Sequence variants of a nanobody against a dioxygenase ferredoxin subunit

The target is the ferredoxin subunit of 3-phenylpropionate/trans-cinnamate dioxygenase from Ekhidna.

Target sequence: MKVKLFESQAKAKEVLNDNEPRLVRAEGKEICIVRKGERIFAFQDACAHMGENLHKGKTNYLNEIVCPLHTYRFNMKTGEEAEQRCKSLKVYDIITDSEGIHLEI

Starting nanobody (VHH), numbered sequentially along the chain: QVQLQESGGGLVQPGGSLRLSCAASGYDSSYLFQNWVRQAPGEGREWVSGIDWKTGITYYADSVKGRFTIARDNVKNTLYLLMDSLKSDDTAVYYCARSPYIIDGSIQFDYWGQGTQVTVSS

Here is the predicted structure of the unmutated complex.
Amino acid sequence: MKVKLFESQAKAKEVLNDNEPRLVRAEGKEICIVRKGERIFAFQDACAHMGENLHKGKTNYLNEIVCPLHTYRFNMKTGEEAEQRCKSLKVYDIITDSEGIHLEI
Amino acid sequence: QVQLQESGGGLVQPGGSLRLSCAASGYDSSYLFQNWVRQAPGEGREWVSGIDWKTGITYYADSVKGRFTIARDNVKNTLYLLMDSLKSDDTAVYYCARSPYIIDGSIQFDYWGQGTQVTVSS
Repeated sequence: MKVKLFESQAKAKEVLNDNEPRLVRAEGKEICIVRKGERIFAFQDACAHMGENLHKGKTNYLNEIVCPLHTYRFNMKTGEEAEQRCKSLKVYDIITDSEGIHLEI
Repeated sequence: QVQLQESGGGLVQPGGSLRLSCAASGYDSSYLFQNWVRQAPGEGREWVSGIDWKTGITYYADSVKGRFTIARDNVKNTLYLLMDSLKSDDTAVYYCARSPYIIDGSIQFDYWGQGTQVTVSS
């Protein structure tokens, strides 16, 4: 199921600050999204370790989301935890086409 | 196409109450998030409250929590905003708006109503 988030890259940049995690609520799910340039990552908002809200965390130069509670680091593309200490995050596809930028849930 | 029309605005004294309505014509099941947004004179638009129409889960801006209640009537296809304990800085044009999702803090919505004026003044 696809949800159109933005009609263009210009709109995405207007709504999303670079490297600032945001919470999206769609289809009964809570999804953290992060824009880095023209790339948008989407993954479950609940940290796989203890369920902390990842949108309250920070990103780093390795394209990881850092959980604010225990500083677990997850790759935003793959969902994998940096030291494999817990299970991976569910990641969601972002699809860009002529009609816009879509979140696939 | 969905068309939205607000009503129920007016002049009220501080501490008073008001109920806004948003009647919708047309149907589109993909626009499940229904929202109230306000714009005070000379200011930008501020998201106030939203409801996930499918689940019934409600969301509120901190500035209105405990004072405002968003509600729905599925039979009438009508969204409500019950406003209690009104203050002068609640004075604004109130819009209803719809989208298939929400991003916290965003006012990006696909359909907007025309707005209804609420004035809180002693």

Nothing here has been measured: all structures and effects on binding are computed predictions.

(1) Glutamate in place of binder Ile102, with serine in place of Gly105, is expected to weaken the complex greatly. Both lie in CDR3. In the starting design, Ile102 rests against target Arg25 and shares a backbone hydrogen bond with it, while Gly105 grazes target Arg22. The variant cannot be placed reliably, so neither swap can be singled out. The starting design remains the parent sequence, on which further swaps are made.

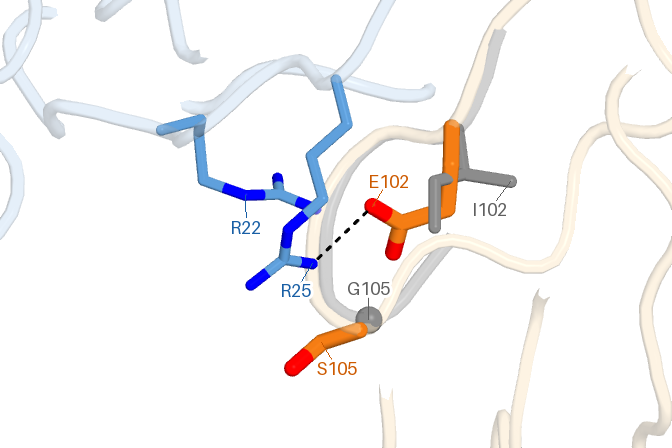
Glutamate in place of Ile102 and serine in place of Gly105 near target Arg22 and Arg25, with old side chains gray, new ones orange and target residues blue. In every panel, a dashed line is a polar contact in that particular model; the text counts only contacts that most of the models share.

(2) The variant with threonine in place of Tyr101 and methionine in place of Ile103 shows far poorer predicted binding. In the parent's CDR3, Tyr101 lies against target Val3 and Leu5 and hydrogen-bonds to the Leu5 backbone, while Ile103 meets target Phe6 and Arg22. No dependable pose emerges, although threonine may be too short to cover this nonpolar patch.

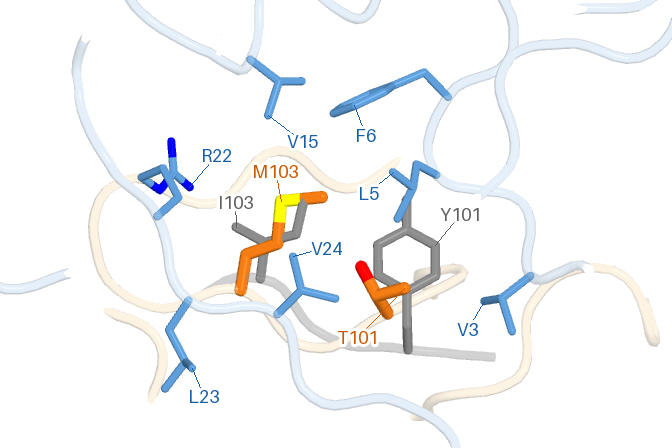
Threonine in place of Tyr101 and methionine in place of Ile103, with target Val3, Leu5, Phe6 and Arg22.

(3) With isoleucine in place of Asp104 and asparagine in place of Gly105, the modelled interaction loses much of the parent's strength. Asp104, in CDR3, forms a salt bridge with target Arg25, and its backbone hydrogen-bonds to target Arg22 and Leu23. Isoleucine removes the charge and asparagine may restrict the loop, but the variant's placement is too uncertain to confirm either explanation.

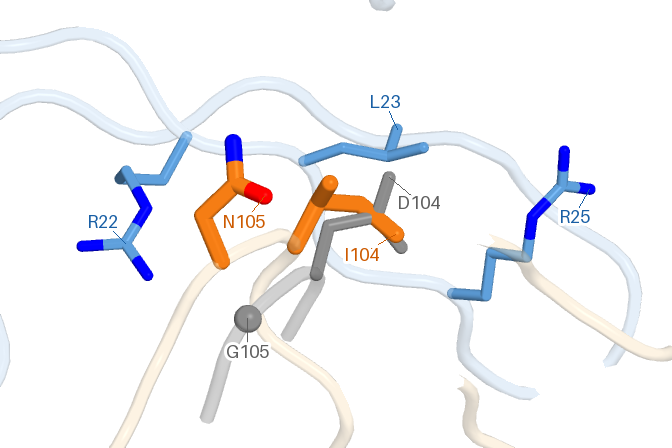
Isoleucine in place of Asp104 and asparagine in place of Gly105, with target Arg22, Leu23 and Arg25.

(4) The variant with arginine in place of Lys54 and glutamate in place of Asp104 seems, in the prediction, to bind far more strongly than the parent sequence. Glu104 keeps the backbone bonds and salt bridge and now also packs against target Arg25, plausibly through its extra methylene. In CDR2, Arg54 only brushes target Glu27, as lysine does, and Gly28. The contacts point toward Glu104, though neither swap is isolated. Both are carried forward.

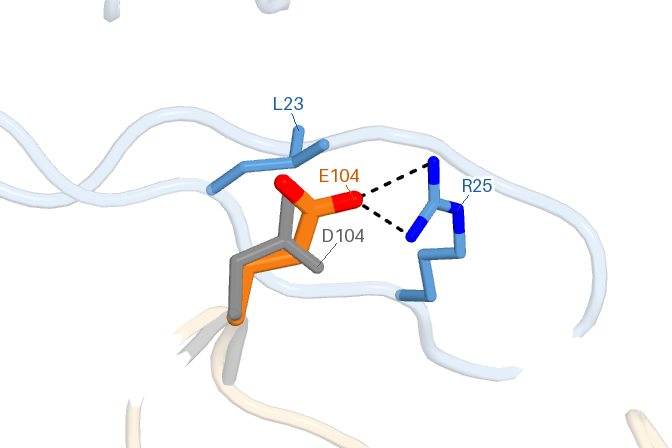
Glutamate in place of Asp104, with target Leu23 and Arg25.

(5) Tryptophan in place of Glu104 is expected to weaken the complex severely. Glutamate fits against target Leu23 and Arg25 and pairs with the arginine's charge. The bulky, neutral indole cannot form that pair and may crowd the neighbouring backbone bonds, though there is no trustworthy pose to show this. Glu104 stays.

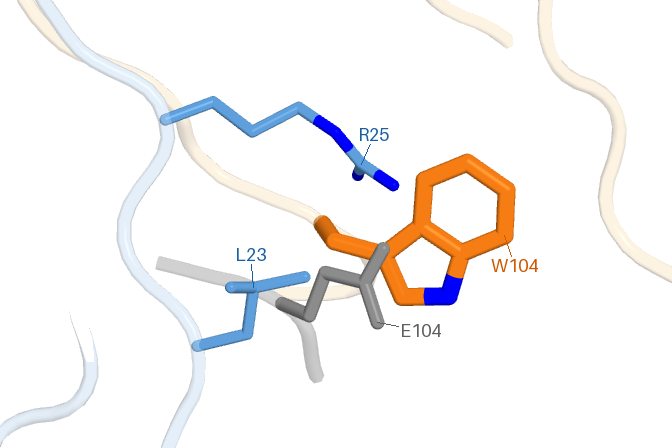
Tryptophan in place of Glu104, overlaid on the parent's pose, with target Leu23 and Arg25.

(6) The variant with leucine in place of Tyr101, tryptophan in place of Ile103 and leucine in place of Glu104 shows much poorer computed binding. The swaps alter the side chains serving target Val3, Leu5 and Ala26, Phe6 and Arg22, and Leu23 and Arg25, respectively. With so much changed and no reliable placement, the loss cannot be apportioned.

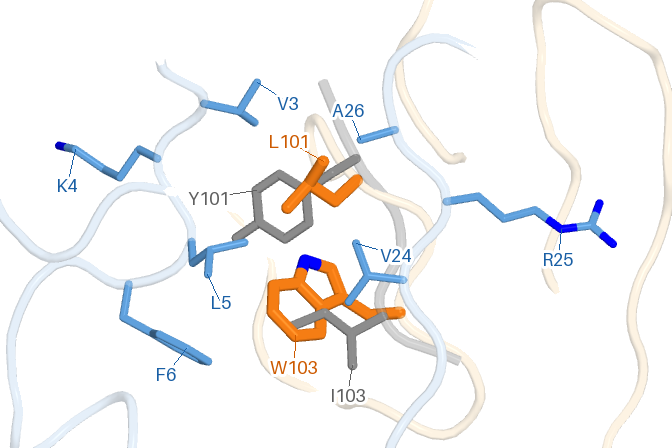
Tryptophan in place of Ile103 and leucine in place of Tyr101, with target Val3, Leu5, Phe6 and Ala26.

(7) With arginine in place of Tyr59, leucine in place of Tyr101 and aspartate in place of Ser106, the predicted interaction falls far below that of the parent sequence. Tyr59 in CDR2 only skims target Arg25, and Ser106 in CDR3 skims target Val15 and Arg22. Loss of the well-packed ring at 101 is a plausible cause, as is repulsion between Arg59 and target Arg25, but the new geometry is unresolved.

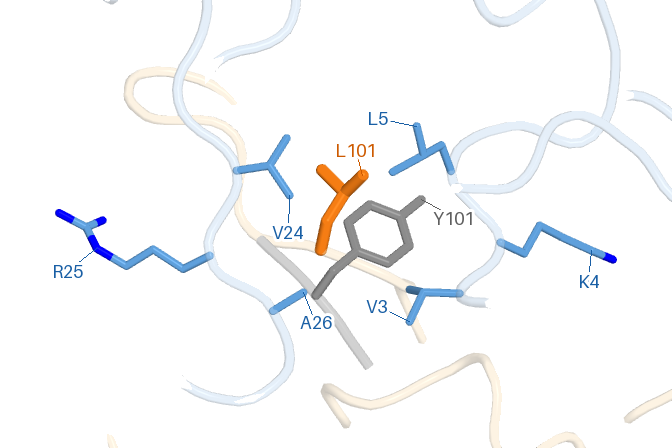
Leucine in place of Tyr101, with target Val3, Leu5 and Ala26.

(8) Carrying tyrosine in place of Phe33, phenylalanine in place of Tyr101 and leucine in place of Gln108, the binder is predicted to bind better than the parent sequence. Tyr33 in CDR1 retains contact with target Arg25, adds Ala26 and hydrogen-bonds to the Gly28 backbone. Phe101 and Leu108 in CDR3 each give up a hydrogen bond to the target Leu5 backbone, yet Phe101 still covers target Val3, Leu5 and Ala26, and Leu108 target Phe6 and Val15. Nonpolar contact thus appears sufficient there. All three swaps are kept.

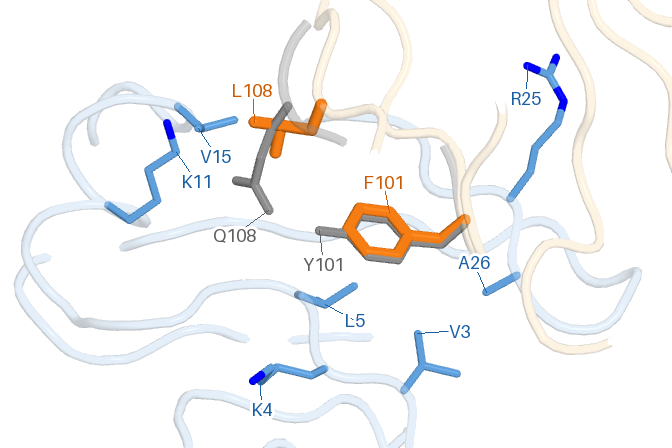
Phenylalanine in place of Tyr101 and leucine in place of Gln108, with target Val3, Leu5, Val15 and Ala26.

(9) Glutamate in place of Leu32, leucine in place of Ile103 and tryptophan in place of Ser106 are together expected to weaken the complex. Glu32 in CDR1 gains a hydrogen bond to the target Gly28 backbone but puts a negative charge beside target Glu27, where leucine simply packs. Leu103 keeps isoleucine's partners. Trp106 spreads over target Phe6, Lys11 and Val15, apparently displacing Leu108, and Arg54 loses a salt bridge that it makes with target Glu27 in the parent. These costs probably outweigh the new contacts.

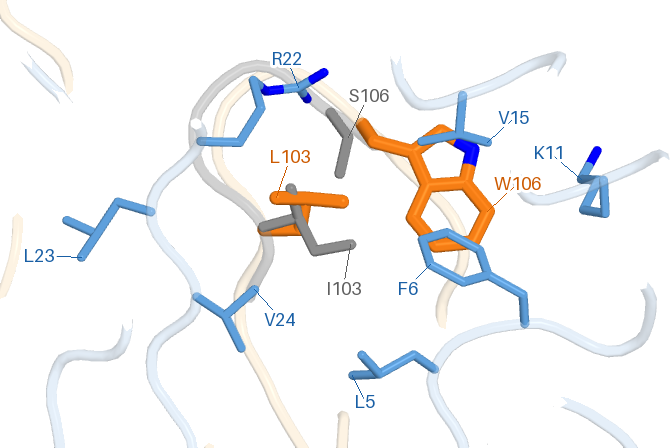
Leucine in place of Ile103 and tryptophan in place of Ser106, with target Phe6, Lys11, Val15 and Arg22.

(10) The variant with phenylalanine in place of Asp52 and arginine in place of Pro100 shows better predicted binding. Asp52 in CDR2 hardly reaches target Gly28, whereas Phe52 lies against Glu27 and Gly28. Arg100 in CDR3, like proline, makes only glancing contact, and Ile103 gains packing with target Val24. Trading an acid for a ring near target Glu27 may explain the gain, but the swaps are not separated. Both enter the parent sequence.

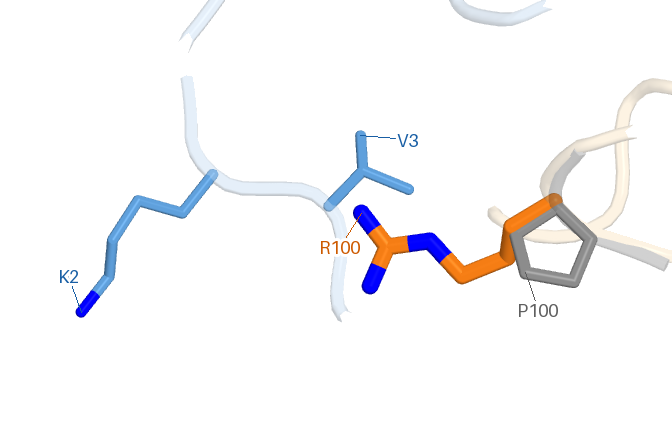
Arginine in place of Pro100, with target Lys2 and Val3.

(11) With valine in place of Arg100 and glutamine in place of Phe101, the modelled interaction loses strength against the parent sequence. Both new residues touch target Val3, but the ring's contacts with target Leu5 and Ala26 disappear. Ile103 also loses its packing against target Arg22, and Glu104 its salt bridge with target Arg25. A polar amide seems a poor substitute for the ring on this hydrophobic surface.

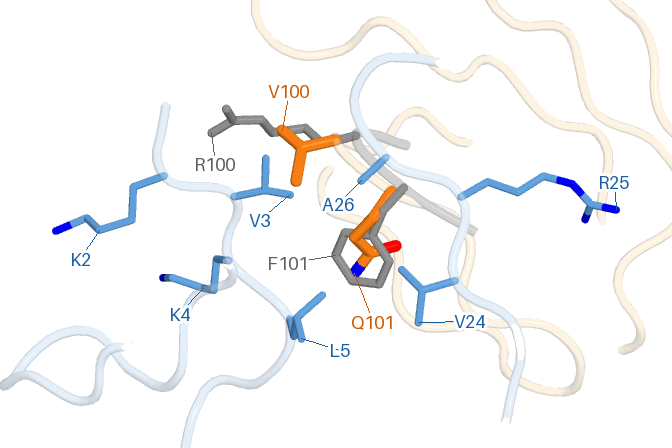
Glutamine in place of Phe101 and valine in place of Arg100, with target Val3, Leu5 and Ala26.

(12) The variant with arginine in place of Phe52 and phenylalanine in place of Leu108 appears, as modelled, to bind far less strongly than the parent sequence. Arg52 keeps target Gly28 but not Glu27, and Tyr33 loses a hydrogen bond to the target Ala26 backbone. Phe108 meets target Lys11 instead of the hydrophobic Phe6 and Val15. Either swap could be responsible.

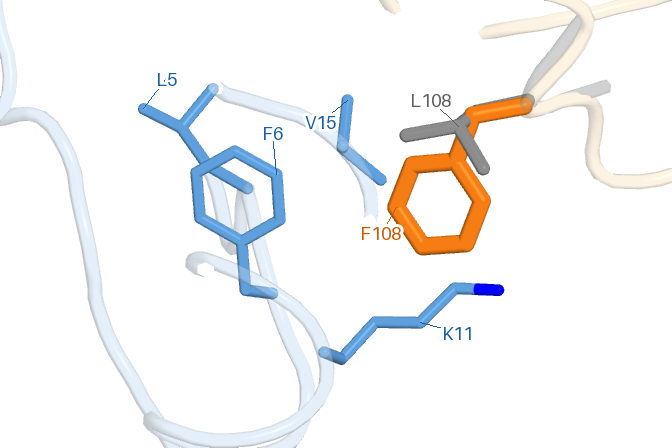
Phenylalanine in place of Leu108, with target Leu5, Phe6, Lys11 and Val15.

(13) Carrying asparagine in place of Tyr33 and histidine in place of Ile102, the binder is predicted to bind much worse than the parent sequence. In the parent, Tyr33 packs against target Arg25 and Ala26 and hydrogen-bonds to the backbone of Ala26, Glu27 and Gly28; the short Asn33 scarcely reaches Arg25. His102 preserves the backbone bond to target Arg25, which makes position 33 the likelier source of the loss.

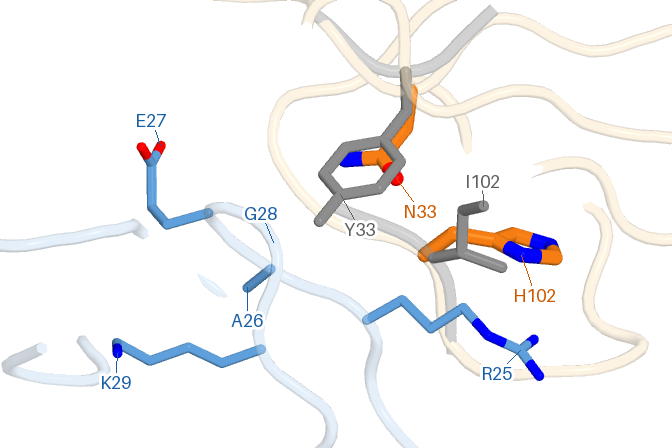
Asparagine in place of Tyr33 and histidine in place of Ile102, with target Arg25 through Lys29.

(14) Lysine in place of Phe52 is expected to weaken the complex greatly. Packing against target Glu27 and Gly28 dwindles to a faint contact with Gly28, and Tyr33 again loses its bond to target Ala26. Lysine forms no salt bridge with Glu27, suggesting that this loop favors a flat ring over a complementary charge at binder position 52.

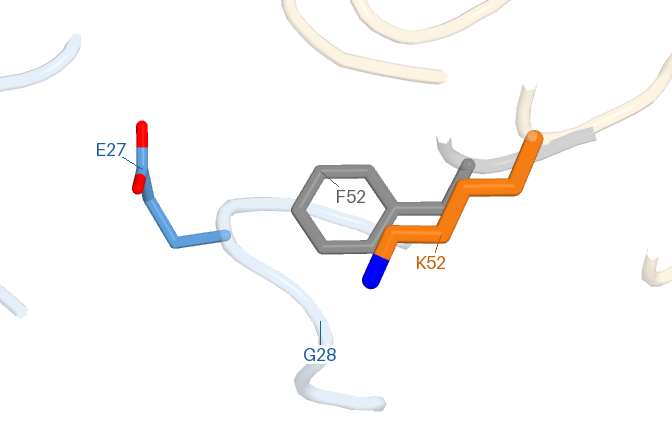
Lysine in place of Phe52, with target Glu27 and Gly28.

(15) The variant with glutamate in place of Tyr33 shows far poorer computed binding. Glu33 retains only the hydrogen bond to the target Glu27 backbone and no longer packs against Arg25 or Ala26, while Phe52 exchanges target Glu27 for Arg25. As with asparagine, a polar group alone seems unable to replace tyrosine's combination of ring and hydroxyl.

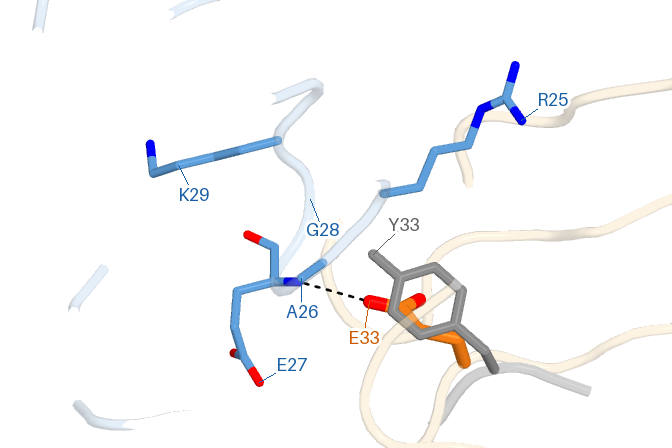
Glutamate in place of Tyr33, with target Arg25 through Lys29.

(16) With arginine in place of Ser106, the predicted interaction gains strength over the parent sequence. Serine makes little contact, whereas arginine reaches the target helix, packing against Val15 and hydrogen-bonding to the Glu14 backbone. Arg100 now engages target Lys4, and Phe101 adds target Val24. These gains presumably outweigh the like charge of nearby target Lys11 and the loss of both the Glu104 salt bridge and the packing of Ile103 and Leu108 against target Phe6. The swap is retained.

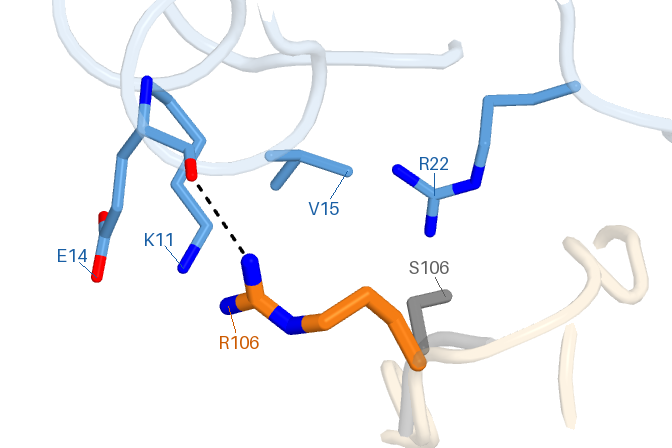
Arginine in place of Ser106, with target Lys11, Glu14, Val15 and Arg22.

(17) The variant with arginine in place of Phe52 and tyrosine in place of Arg100 is computed to bind far less strongly than the parent sequence. Arg52 merely grazes target Glu27 and Gly28, and Tyr100 forfeits the packing and backbone hydrogen bond at target Lys4. Tyr33 also loses its hold on target Arg25 and Ala26. A restored Glu104 salt bridge evidently does not compensate. The result echoes the other basic residues tried at 52, although Tyr100 may contribute. Neither swap is kept.

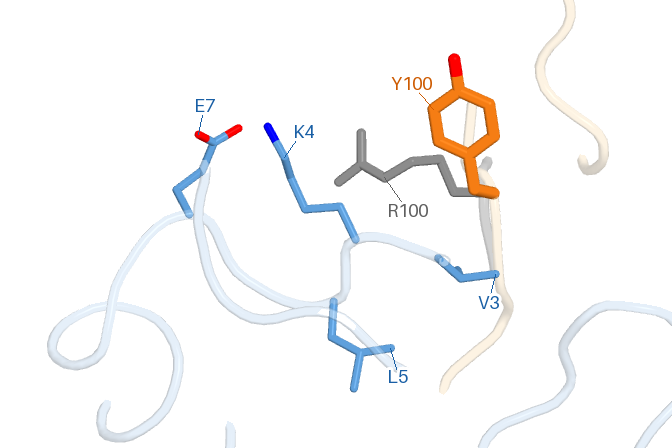
Tyrosine in place of Arg100, with target Val3, Lys4, Leu5 and Glu7.

The best design overall is variant 16, which has a confidently modelled interface and is predicted to bind far better than the starting nanobody. It carries Tyr33, Phe52, Arg54, Arg100, Phe101, Glu104, Arg106 and Leu108.

Final sequence: QVQLQESGGGLVQPGGSLRLSCAASGYDSSYLYQNWVRQAPGEGREWVSGIFWRTGITYYADSVKGRFTIARDNVKNTLYLLMDSLKSDDTAVYYCARSRFIIEGRILFDYWGQGTQVTVSS

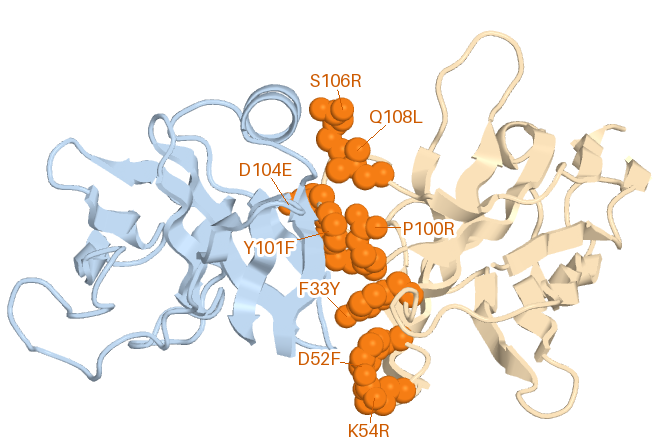
The whole final complex, with the target pale blue, the binder pale orange and side chains that differ from the start as orange spheres.

The predictions favor a binder whose CDR3 runs along the target's Arg22 to Ala26 strand, held by backbone hydrogen bonds from Ile102 and Glu104. Glutamate is the preferred residue tried at 104, although in the final model it hydrogen-bonds to target His55 and lacks the Arg25 salt bridge. Nonpolar side chains flank this pairing: an aromatic ring at 101 over target Val3, Leu5, Val24 and Ala26, isoleucine at 103 against target Arg22 and Val24, and leucine at 108 against target Val15.

Around target Ala26 to Gly28, the predictions favor tyrosine at 33, for packing and hydrogen bonds to the backbone, and phenylalanine at 52. Arginines at 54, 100 and 106 reach target Glu27, the Lys4 backbone and the Glu14 backbone, respectively, though only Arg106 is tested alone.

Single swaps argue most clearly against tryptophan at 104, lysine at 52 and glutamate at 33. Combined swaps suggest also avoiding aliphatic residues at 104, arginine at 52, asparagine at 33, non-aromatic residues at 101 and an acid at 32 beside target Glu27.